The site on the flagellar protein FliJ from Kocuria poses a mixed chemical problem. It is mostly helical surface, where small alanines and a few larger hydrophobic side chains lie among acidic and basic ones. A binder has to cover the nonpolar patches while leaving the charged groups with either a partner or access to water. The structures and the effects on binding described here all come from computer prediction, not from measurement.

Target sequence: MSAQQKMNDVLLEWDGTTRTYRREVEEAGRAKAEYERDRARFIVKARAGNDRMSQAQAETEAAADDDVYASRLAMLAAEAKAESTRQRLYLMRAKSDALRTERVDERESNRLYADHPAGS

Starting binder, a minibinder of 94 residues: MSEEEEIFELDEEDEEEIDELVEEVEKVRKSLGMKPLSPEKMKKILREIFKDFLSADIPPEEALEILRNVMKQENKYIKELAEKYKKEEEEEEE

Modelled complex:
């Protein structure tokens, strides 16, 4: 496989991974908003139902609530997924740089060979 | 190729890892006096997250490690909140 073909394959994969990353960041943002809404709703309801409950108590109870807990896990998981894709993009950048160097070396070798064919 | 779409079922090793995560969560919640989460609801949530990681082209071993780390972070957060509340309650009483 030529260096040009390898570069074309990397660029296609890179473009697709970039689009995936953008989507995952957006999904993580929505998951965060959902968690913050669920948590706030829980705290308001808990304190409205028990005027002796402090804000600190309500926050601790929210952390233990099954639905708030599920929303928080969804947020953390979505953030971790986006971070995994971001790390993959860094690796693709390194792979692209290496292939770019390979293409330059091939071009220089071809130029030198064409200028000084066999036997210097 | 549809290989990721065909990996909807967890194998036995993956299910054992999810069971271990559920046990760890319940242990932490119990130590803090919290109401236990339903084991079946927790397994469902973790399975859905795991499948979502696989659909994002994350290898199964990495997906489990991410999930394990997420659960460790959450357990640490809950412990910190419980300590904050206990501290504030003591200050208010004095």
């Amino acid at each position: 496989m030529s260096a040009q073909q390898k570069m074309n394959d990397v660029l296609l994969e890179w473009d697709g991974t970039t689009r995936t990353y953008r989507r995952e960041v957006e999904e993580a943002g929505r998951a965060k908003a959902e968690y913050e809404r669920d948590r706030a709703r829980f705290i308001v309801k808990a304190r409205a139902g028990n005027d002796r409950m402090s804000q600190a108590q309500a926050e601790t109870e929210a952390a233990a609530d099954d639905d708030v807990y599920a929303s928080r896990l969804a947020m953390l998981a979505a953030e971790a997924k986006a971070e995994s894709t971001r790390q993959r993009l860094y690796l693709m950048r390194a792979k692209s740089d290496a292939l770019r160097t390979e293409r330059v070396d091939e071009r220089e070798s071809n130029r030198l060979y064409a200028d000084h064919p066999a036997g210097s | 190729m549809s290989e990721e779409e065909e990996i909807f079922e967890l194998d036995e090793e993956d299910e054992e890892e999810i069971d271990e995560l559920v046990e760890e969560v319940e242990k932490v919640r119990k130590s803090l006096g919290m109401k236990p989460l339903s084991p079946e609801k927790m397994k469902k949530i973790l399975r859905e997250i795991f499948k979502d990681f696989l659909s994002a082209d994350i290898p199964p071993e990495e997906a489990l490690e991410i999930l394990r780390n997420v659960m460790k972070q959450e357990n640490k957060y809950i412990k910190e909140l419980a300590e904050k509340y206990k501290k504030e309650e003591e200050e208010e009483e004095e």

Each round alters the working design, which is the best binder so far, and is judged against it.

## Round 1: position 77

Once Y to F at position 77 is introduced, the predicted interaction with the target persists unaltered. Both rings, on the binder's third helix, lie against target R72. Phenylalanine is tyrosine without the hydroxyl, so that group seems dispensable here. The working design keeps Y77.

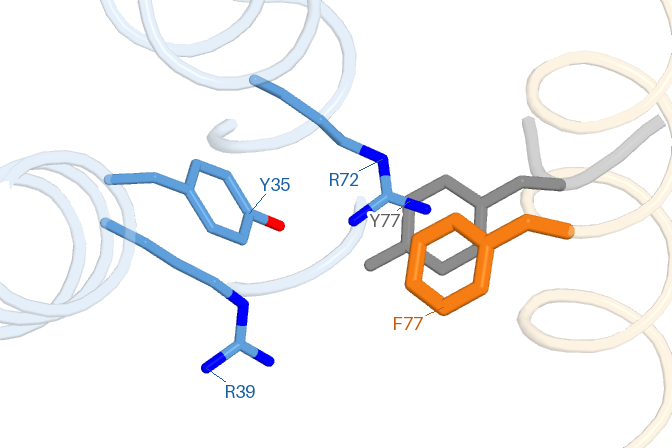
Y to F at position 77 beside target Y35, R39 and R72, with the old side chain gray, the new one orange and target residues blue. The close-ups each come from a single predicted structure, whose polar contacts are dashed; the text follows the consensus of the predictions, so the two can differ.

## Round 2: position 58

When you put I to S at position 58 into the binder, predicted affinity falls. The isoleucine, in a loop, rests against target K81, whereas serine makes no lasting contact. A small polar side chain may leave the lysine's hydrocarbon stem uncovered or support the loop less well, and I58 stays.

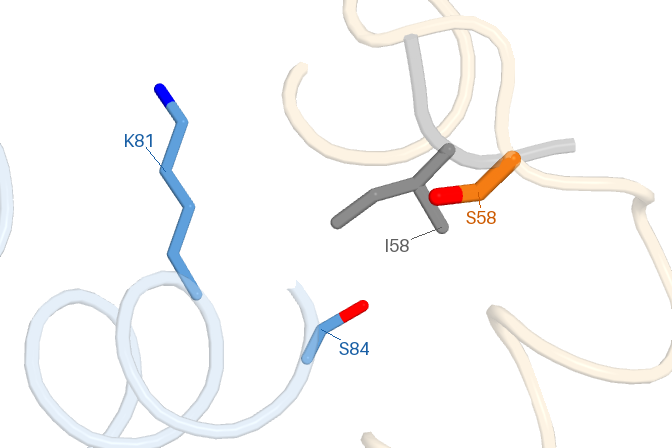
I to S at position 58, with target K81 and S84.

## Round 3: positions 74 and 88

Following E to F at both positions 74 and 88, the target is expected to be bound less well. On the third helix, E74 lies against target Y69 and forms a salt bridge with target R72. F74 touches both and adds target L76, but cannot pair with a charge. F88 gives up the glutamate's contact with target A56. Losing the salt bridge is a plausible cost, though the two changes cannot be separated. Neither is kept.

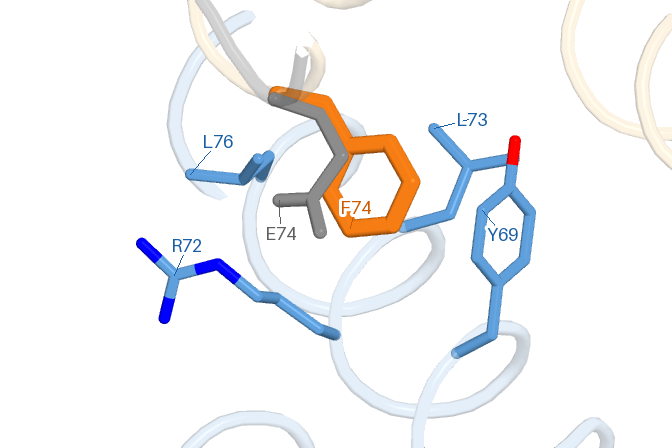
E to F at position 74, with target Y69, R72, L73 and L76.

## Round 4: position 34

The variant with M to R at position 34 shows no change in computed affinity. This loop methionine has no stable partner, while the arginine reaches target A64. Touching one methyl group apparently offers little, and M34 remains.

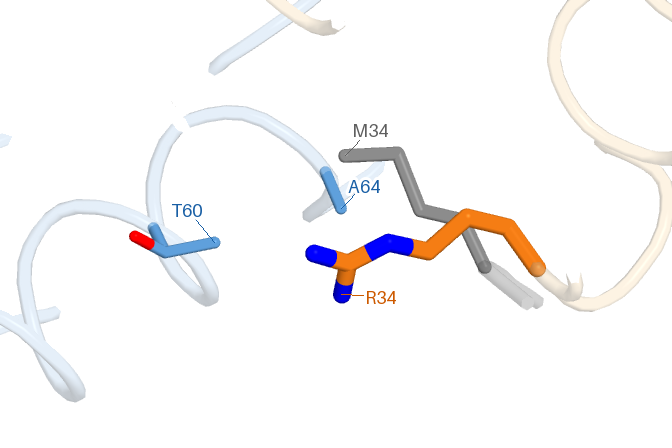
M to R at position 34, with target T60 and A64.

## Round 5: position 37

In the presence of L to W at position 37, modelled binding appears unaffected. Like leucine, the tryptophan sits in a loop against target D66 and Y69, and it adds a hydrogen bond to D66. Elsewhere, binder L81 gains a backbone hydrogen bond with target T60, and binder I58 leaves target K81. The larger ring fits without evident benefit, so it is not adopted.

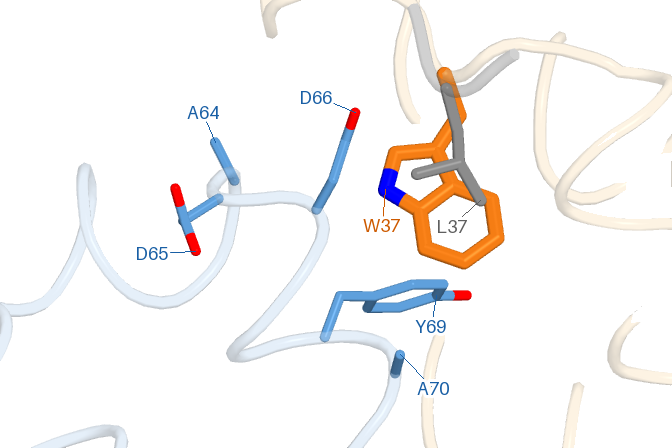
L to W at position 37, with target A64, D65, D66, Y69 and A70.

## Round 6: position 62

With E to Q at position 62, affinity is estimated to be close to that of the working design. Either side chain on the third helix hydrogen-bonds to target S84, which suggests that the serine needs no charged partner. E62 stays. Binder I58 again loses touch with target K81 at no apparent cost, so that contact alone is unlikely to explain round 2.

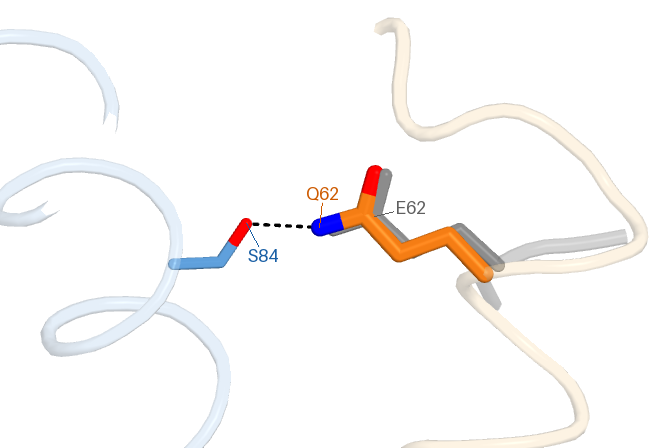
E to Q at position 62, with target S84.

## Round 7: positions 52 and 75

Once D to E at position 52 and N to Y at position 75 are introduced, the predicted interaction weakens. D52, on the second helix, forms a salt bridge with target K81, but the longer glutamate only grazes that lysine. Position 75, on the third helix, has no settled target contact in either form. The extra methylene may misplace the charge, although the tyrosine could also be responsible. Both changes are dropped.

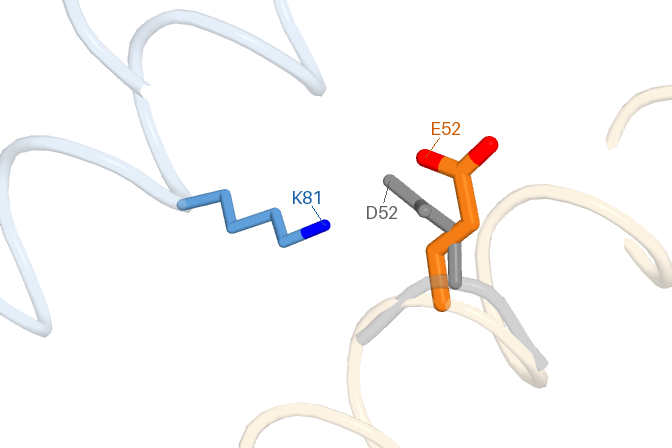
D to E at position 52, with target K81.

## Round 8: position 53

When you put F to I at position 53 into the binder, predicted affinity holds. The phenylalanine on the second helix covers target A77 and K81, while isoleucine reaches only K81. A smaller hydrophobic group evidently suffices to maintain this level, but F53 is retained.

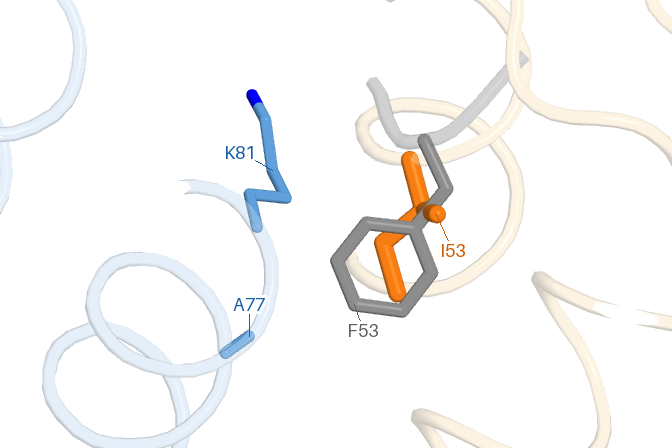
F to I at position 53, with target A77 and K81.

## Round 9: positions 41 and 77

Following K to V at position 41 and Y to F at position 77, the target should be bound about as well as before in the model. K41, on the second helix, only brushes target D66 and D67, and valine settles against D66. F77 still lies on target R72. Since F77 alone is neutral in round 1, the lysine's charge seems to add little here. Neither change goes forward.

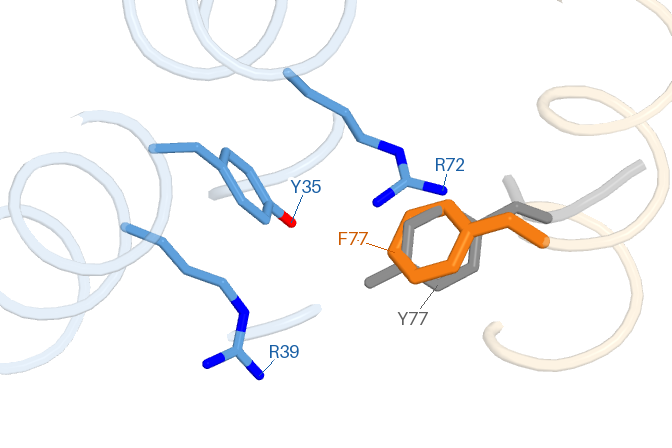
Y to F at position 77, with target Y35, R39 and R72.

## Round 10: position 78

The variant with I to R at position 78 shows a loss in computed affinity. I78, on the third helix, has no regular target contact, whereas arginine hydrogen-bonds to the backbone of target A63 and meets target Y69. These gains do not explain the loss. Perhaps the isoleucine supports the binder's own fold, or the charge is costly to bury. I78 stays.

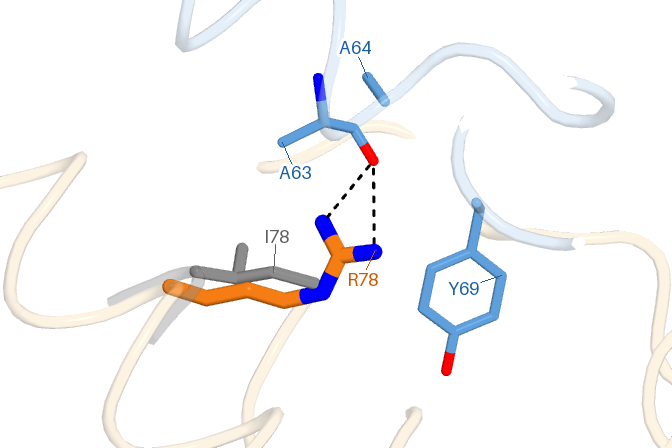
I to R at position 78, with target A63, A64 and Y69.

## Round 11: position 29

In the presence of R to A at position 29, modelled binding appears unaffected. The arginine, on the first helix, skims target A63, A64 and Y69, and alanine loses even that. Such glancing contacts seem to be worth little. The working design keeps R29.

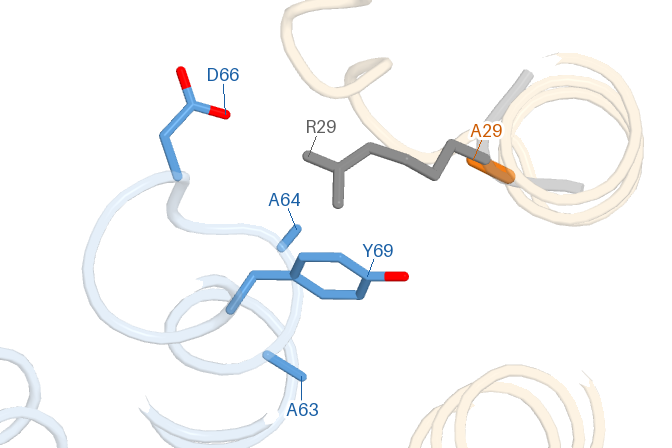
R to A at position 29, with target A63, A64, D66 and Y69.

## Round 12: position 53

With F to Y at position 53, affinity is estimated to be higher than that of the working design. The ring still covers target A77 and K81, and the new hydroxyl hydrogen-bonds to the backbone of A77. Neither phenylalanine nor isoleucine has a side chain that can make this bond, so it is the likely source of the gain. Y53 enters the working design.

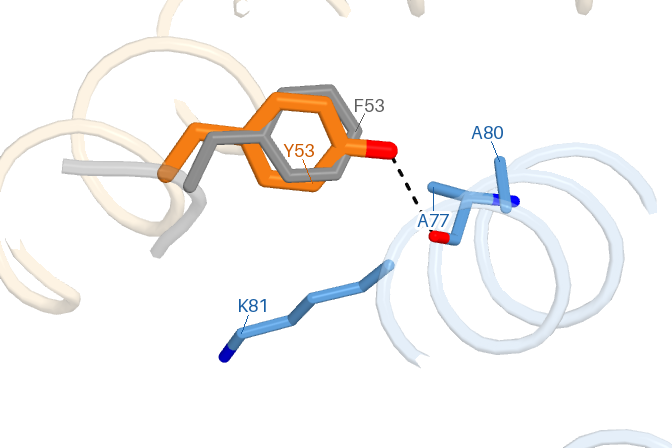
F to Y at position 53, with target A77, A80 and K81.

## Round 13: position 70

Once V to E at position 70 is introduced, the predicted interaction weakens. Both residues, on the third helix, contact target L76, but glutamate brings a charge to a side chain that cannot compensate for its lost water. That probably outweighs contacts gained elsewhere, including binder I58 with target S84 and a backbone hydrogen bond between binder A56 and target R88. V70 stays.

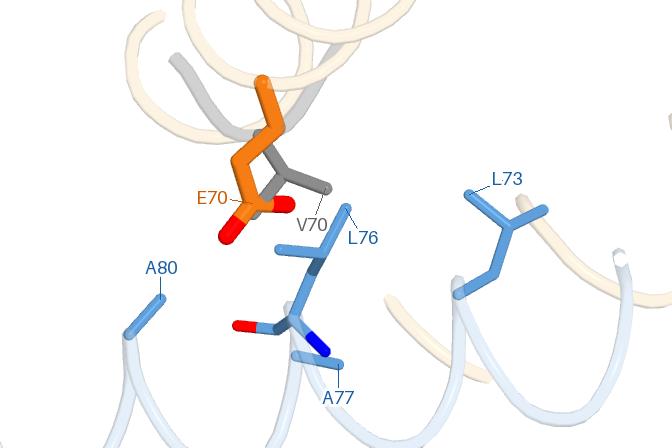
V to E at position 70, with target L73, L76, A77 and A80.

## Round 14: position 84

When you put K to R at position 84 into the binder, predicted affinity holds. Either basic side chain on the third helix forms a salt bridge with target E59, so the chemistry is largely preserved. K84 is retained.

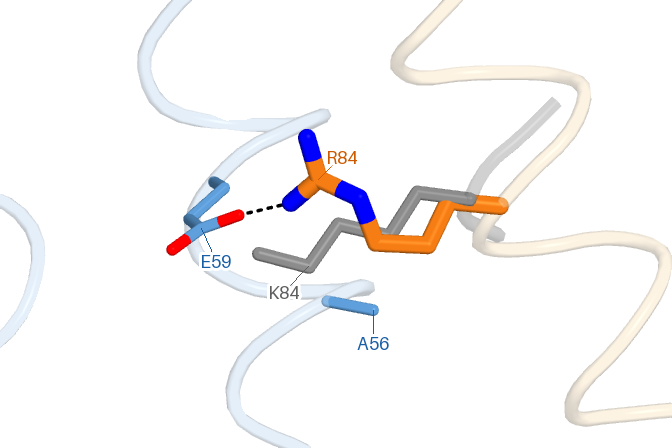
K to R at position 84, with target A56 and E59.

## Round 15: position 42

Following M to Q at position 42, the target is expected to be bound better. Glutamine keeps methionine's place on the second helix against target Y69 and adds a hydrogen bond to it. Nearby, binder K41 moves its salt bridge from target D67 to D66, and binder R29 trades a bond to the backbone of target A63 for contact with Y69. An amide of similar length to methionine probably suits tyrosine, which offers both a ring and a hydroxyl. Q42 is carried forward.

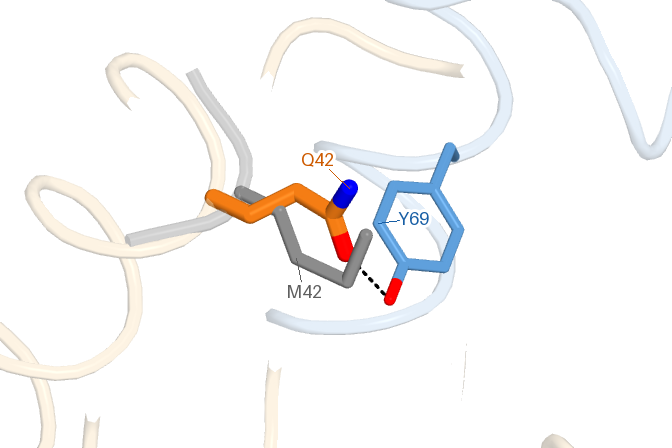
M to Q at position 42, with target Y69.

## Round 16: position 56

The variant with A to D at position 56 shows a loss in computed affinity. Binder A56, on the second helix, lies just within reach of target K81, yet the aspartate forms no salt bridge or other lasting contact. Aspartate is less favorable in a helix than alanine, which may contribute. The change is discarded.

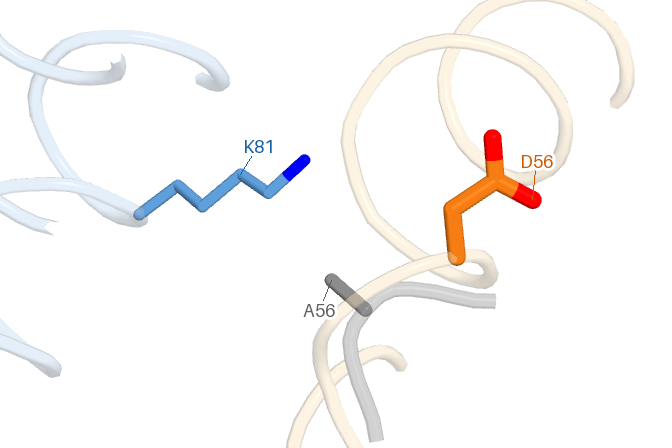
A to D at position 56, with target K81.

## Round 17: position 56

In the presence of A to L at position 56, modelled binding appears diminished. Leucine does lean on target K81, but binder Y53 loses its packing against target A77. With both a charged and a hydrophobic replacement faring worse, this position may simply have little room. The alanine stays.

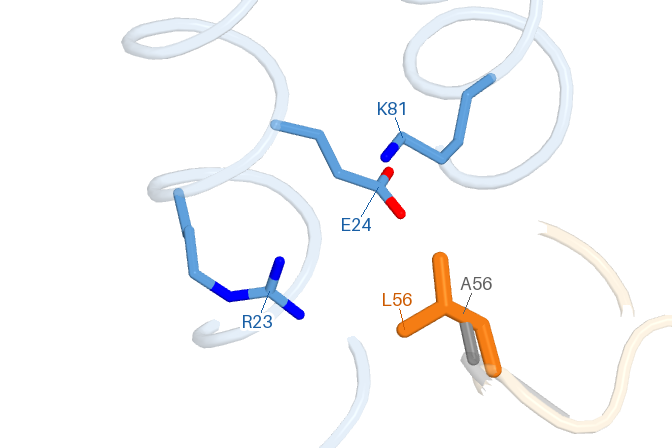
A to L at position 56, with target R23, E24 and K81.

## Round 18: position 84

With K to H at position 84, affinity is estimated to be close to that of the working design. Lysine touches target A56 and pairs with target E59, while histidine only brushes A56. The salt bridge thus seems expendable, perhaps because water competes well for these charges. K84 remains.

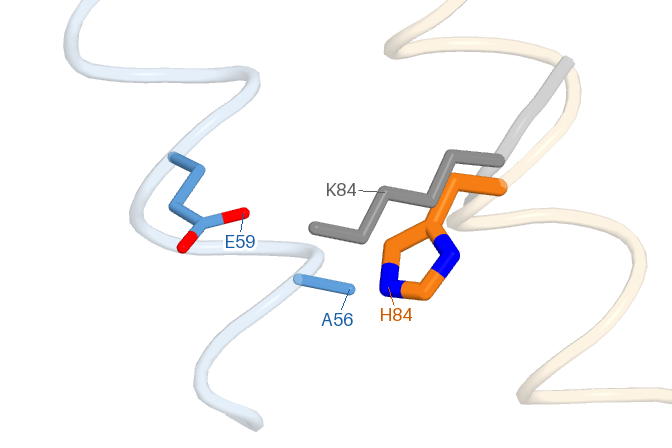
K to H at position 84, with target A56 and E59.

## Round 19: positions 37 and 81

Once L to V at both positions 37 and 81 is introduced, the predicted interaction strengthens. In the loop, V37 keeps leucine's contacts with target A64 and Y69 but withdraws from target D65 and D66. On the third helix, V81 still touches target E59 and adds packing and a backbone hydrogen bond with target T60. Binder R29 regains its bond to the backbone of target A63. Shorter side chains may let the surfaces sit closer, but neither valine can be credited alone. Both are kept.

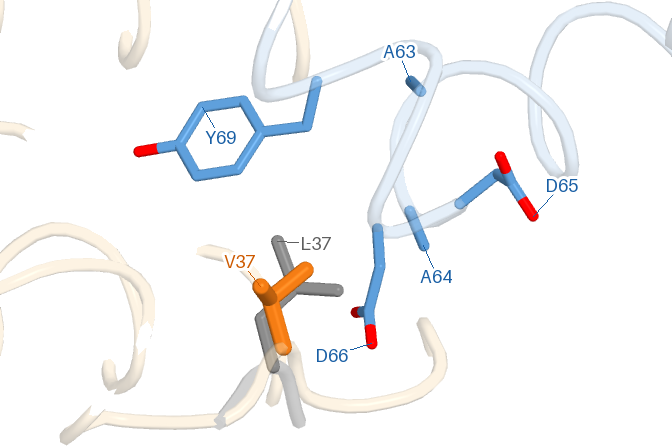
L to V at position 37, with target A63, A64, D65, D66 and Y69.

## The final design

The best design overall is that of round 19, carrying V37, Q42, Y53 and V81. It is predicted to bind far better than the starting binder, and its interface is modelled with confidence.

Final sequence: MSEEEEIFELDEEDEEEIDELVEEVEKVRKSLGMKPVSPEKQKKILREIFKDYLSADIPPEEALEILRNVMKQENKYIKEVAEKYKKEEEEEEE

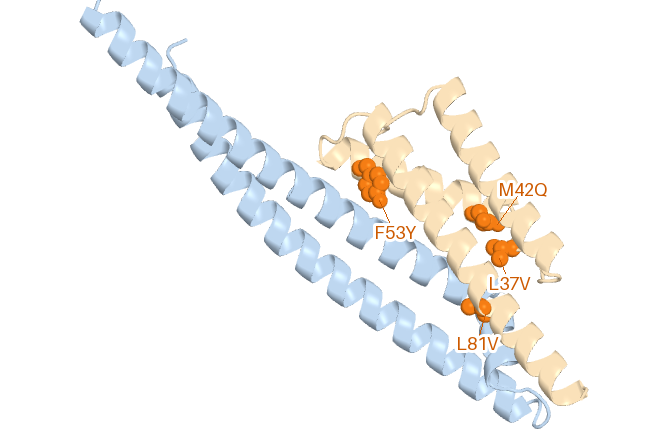
The final complex, with the target pale blue, the binder pale orange and side chains that differ from the start shown as orange spheres.

## What this target wants

The predictions favor side chains that pack and hydrogen-bond at once: binder Y53 over target A77 and K81, and binder Q42 against target Y69. Between these points they favor a hydrophobic strip, with binder I45, I49 and V70 covering target A70, L73, A77 and L76, although only position 70 of the three is tested. Valines at binder positions 37 and 81 are favored as a pair.

Binder D52 and E74, which pair with target K81 and R72, look worth preserving, with the caution that each is altered only alongside another change. Binder positions 29, 34, 41, 62, 77 and 84 tolerate the replacements tried. The predictions argue against glutamate at binder position 70, arginine at 78, serine at 58, and aspartate or leucine in place of the small alanine at 56. They favor a chemical match at each contact over simply adding bulk or more contacts.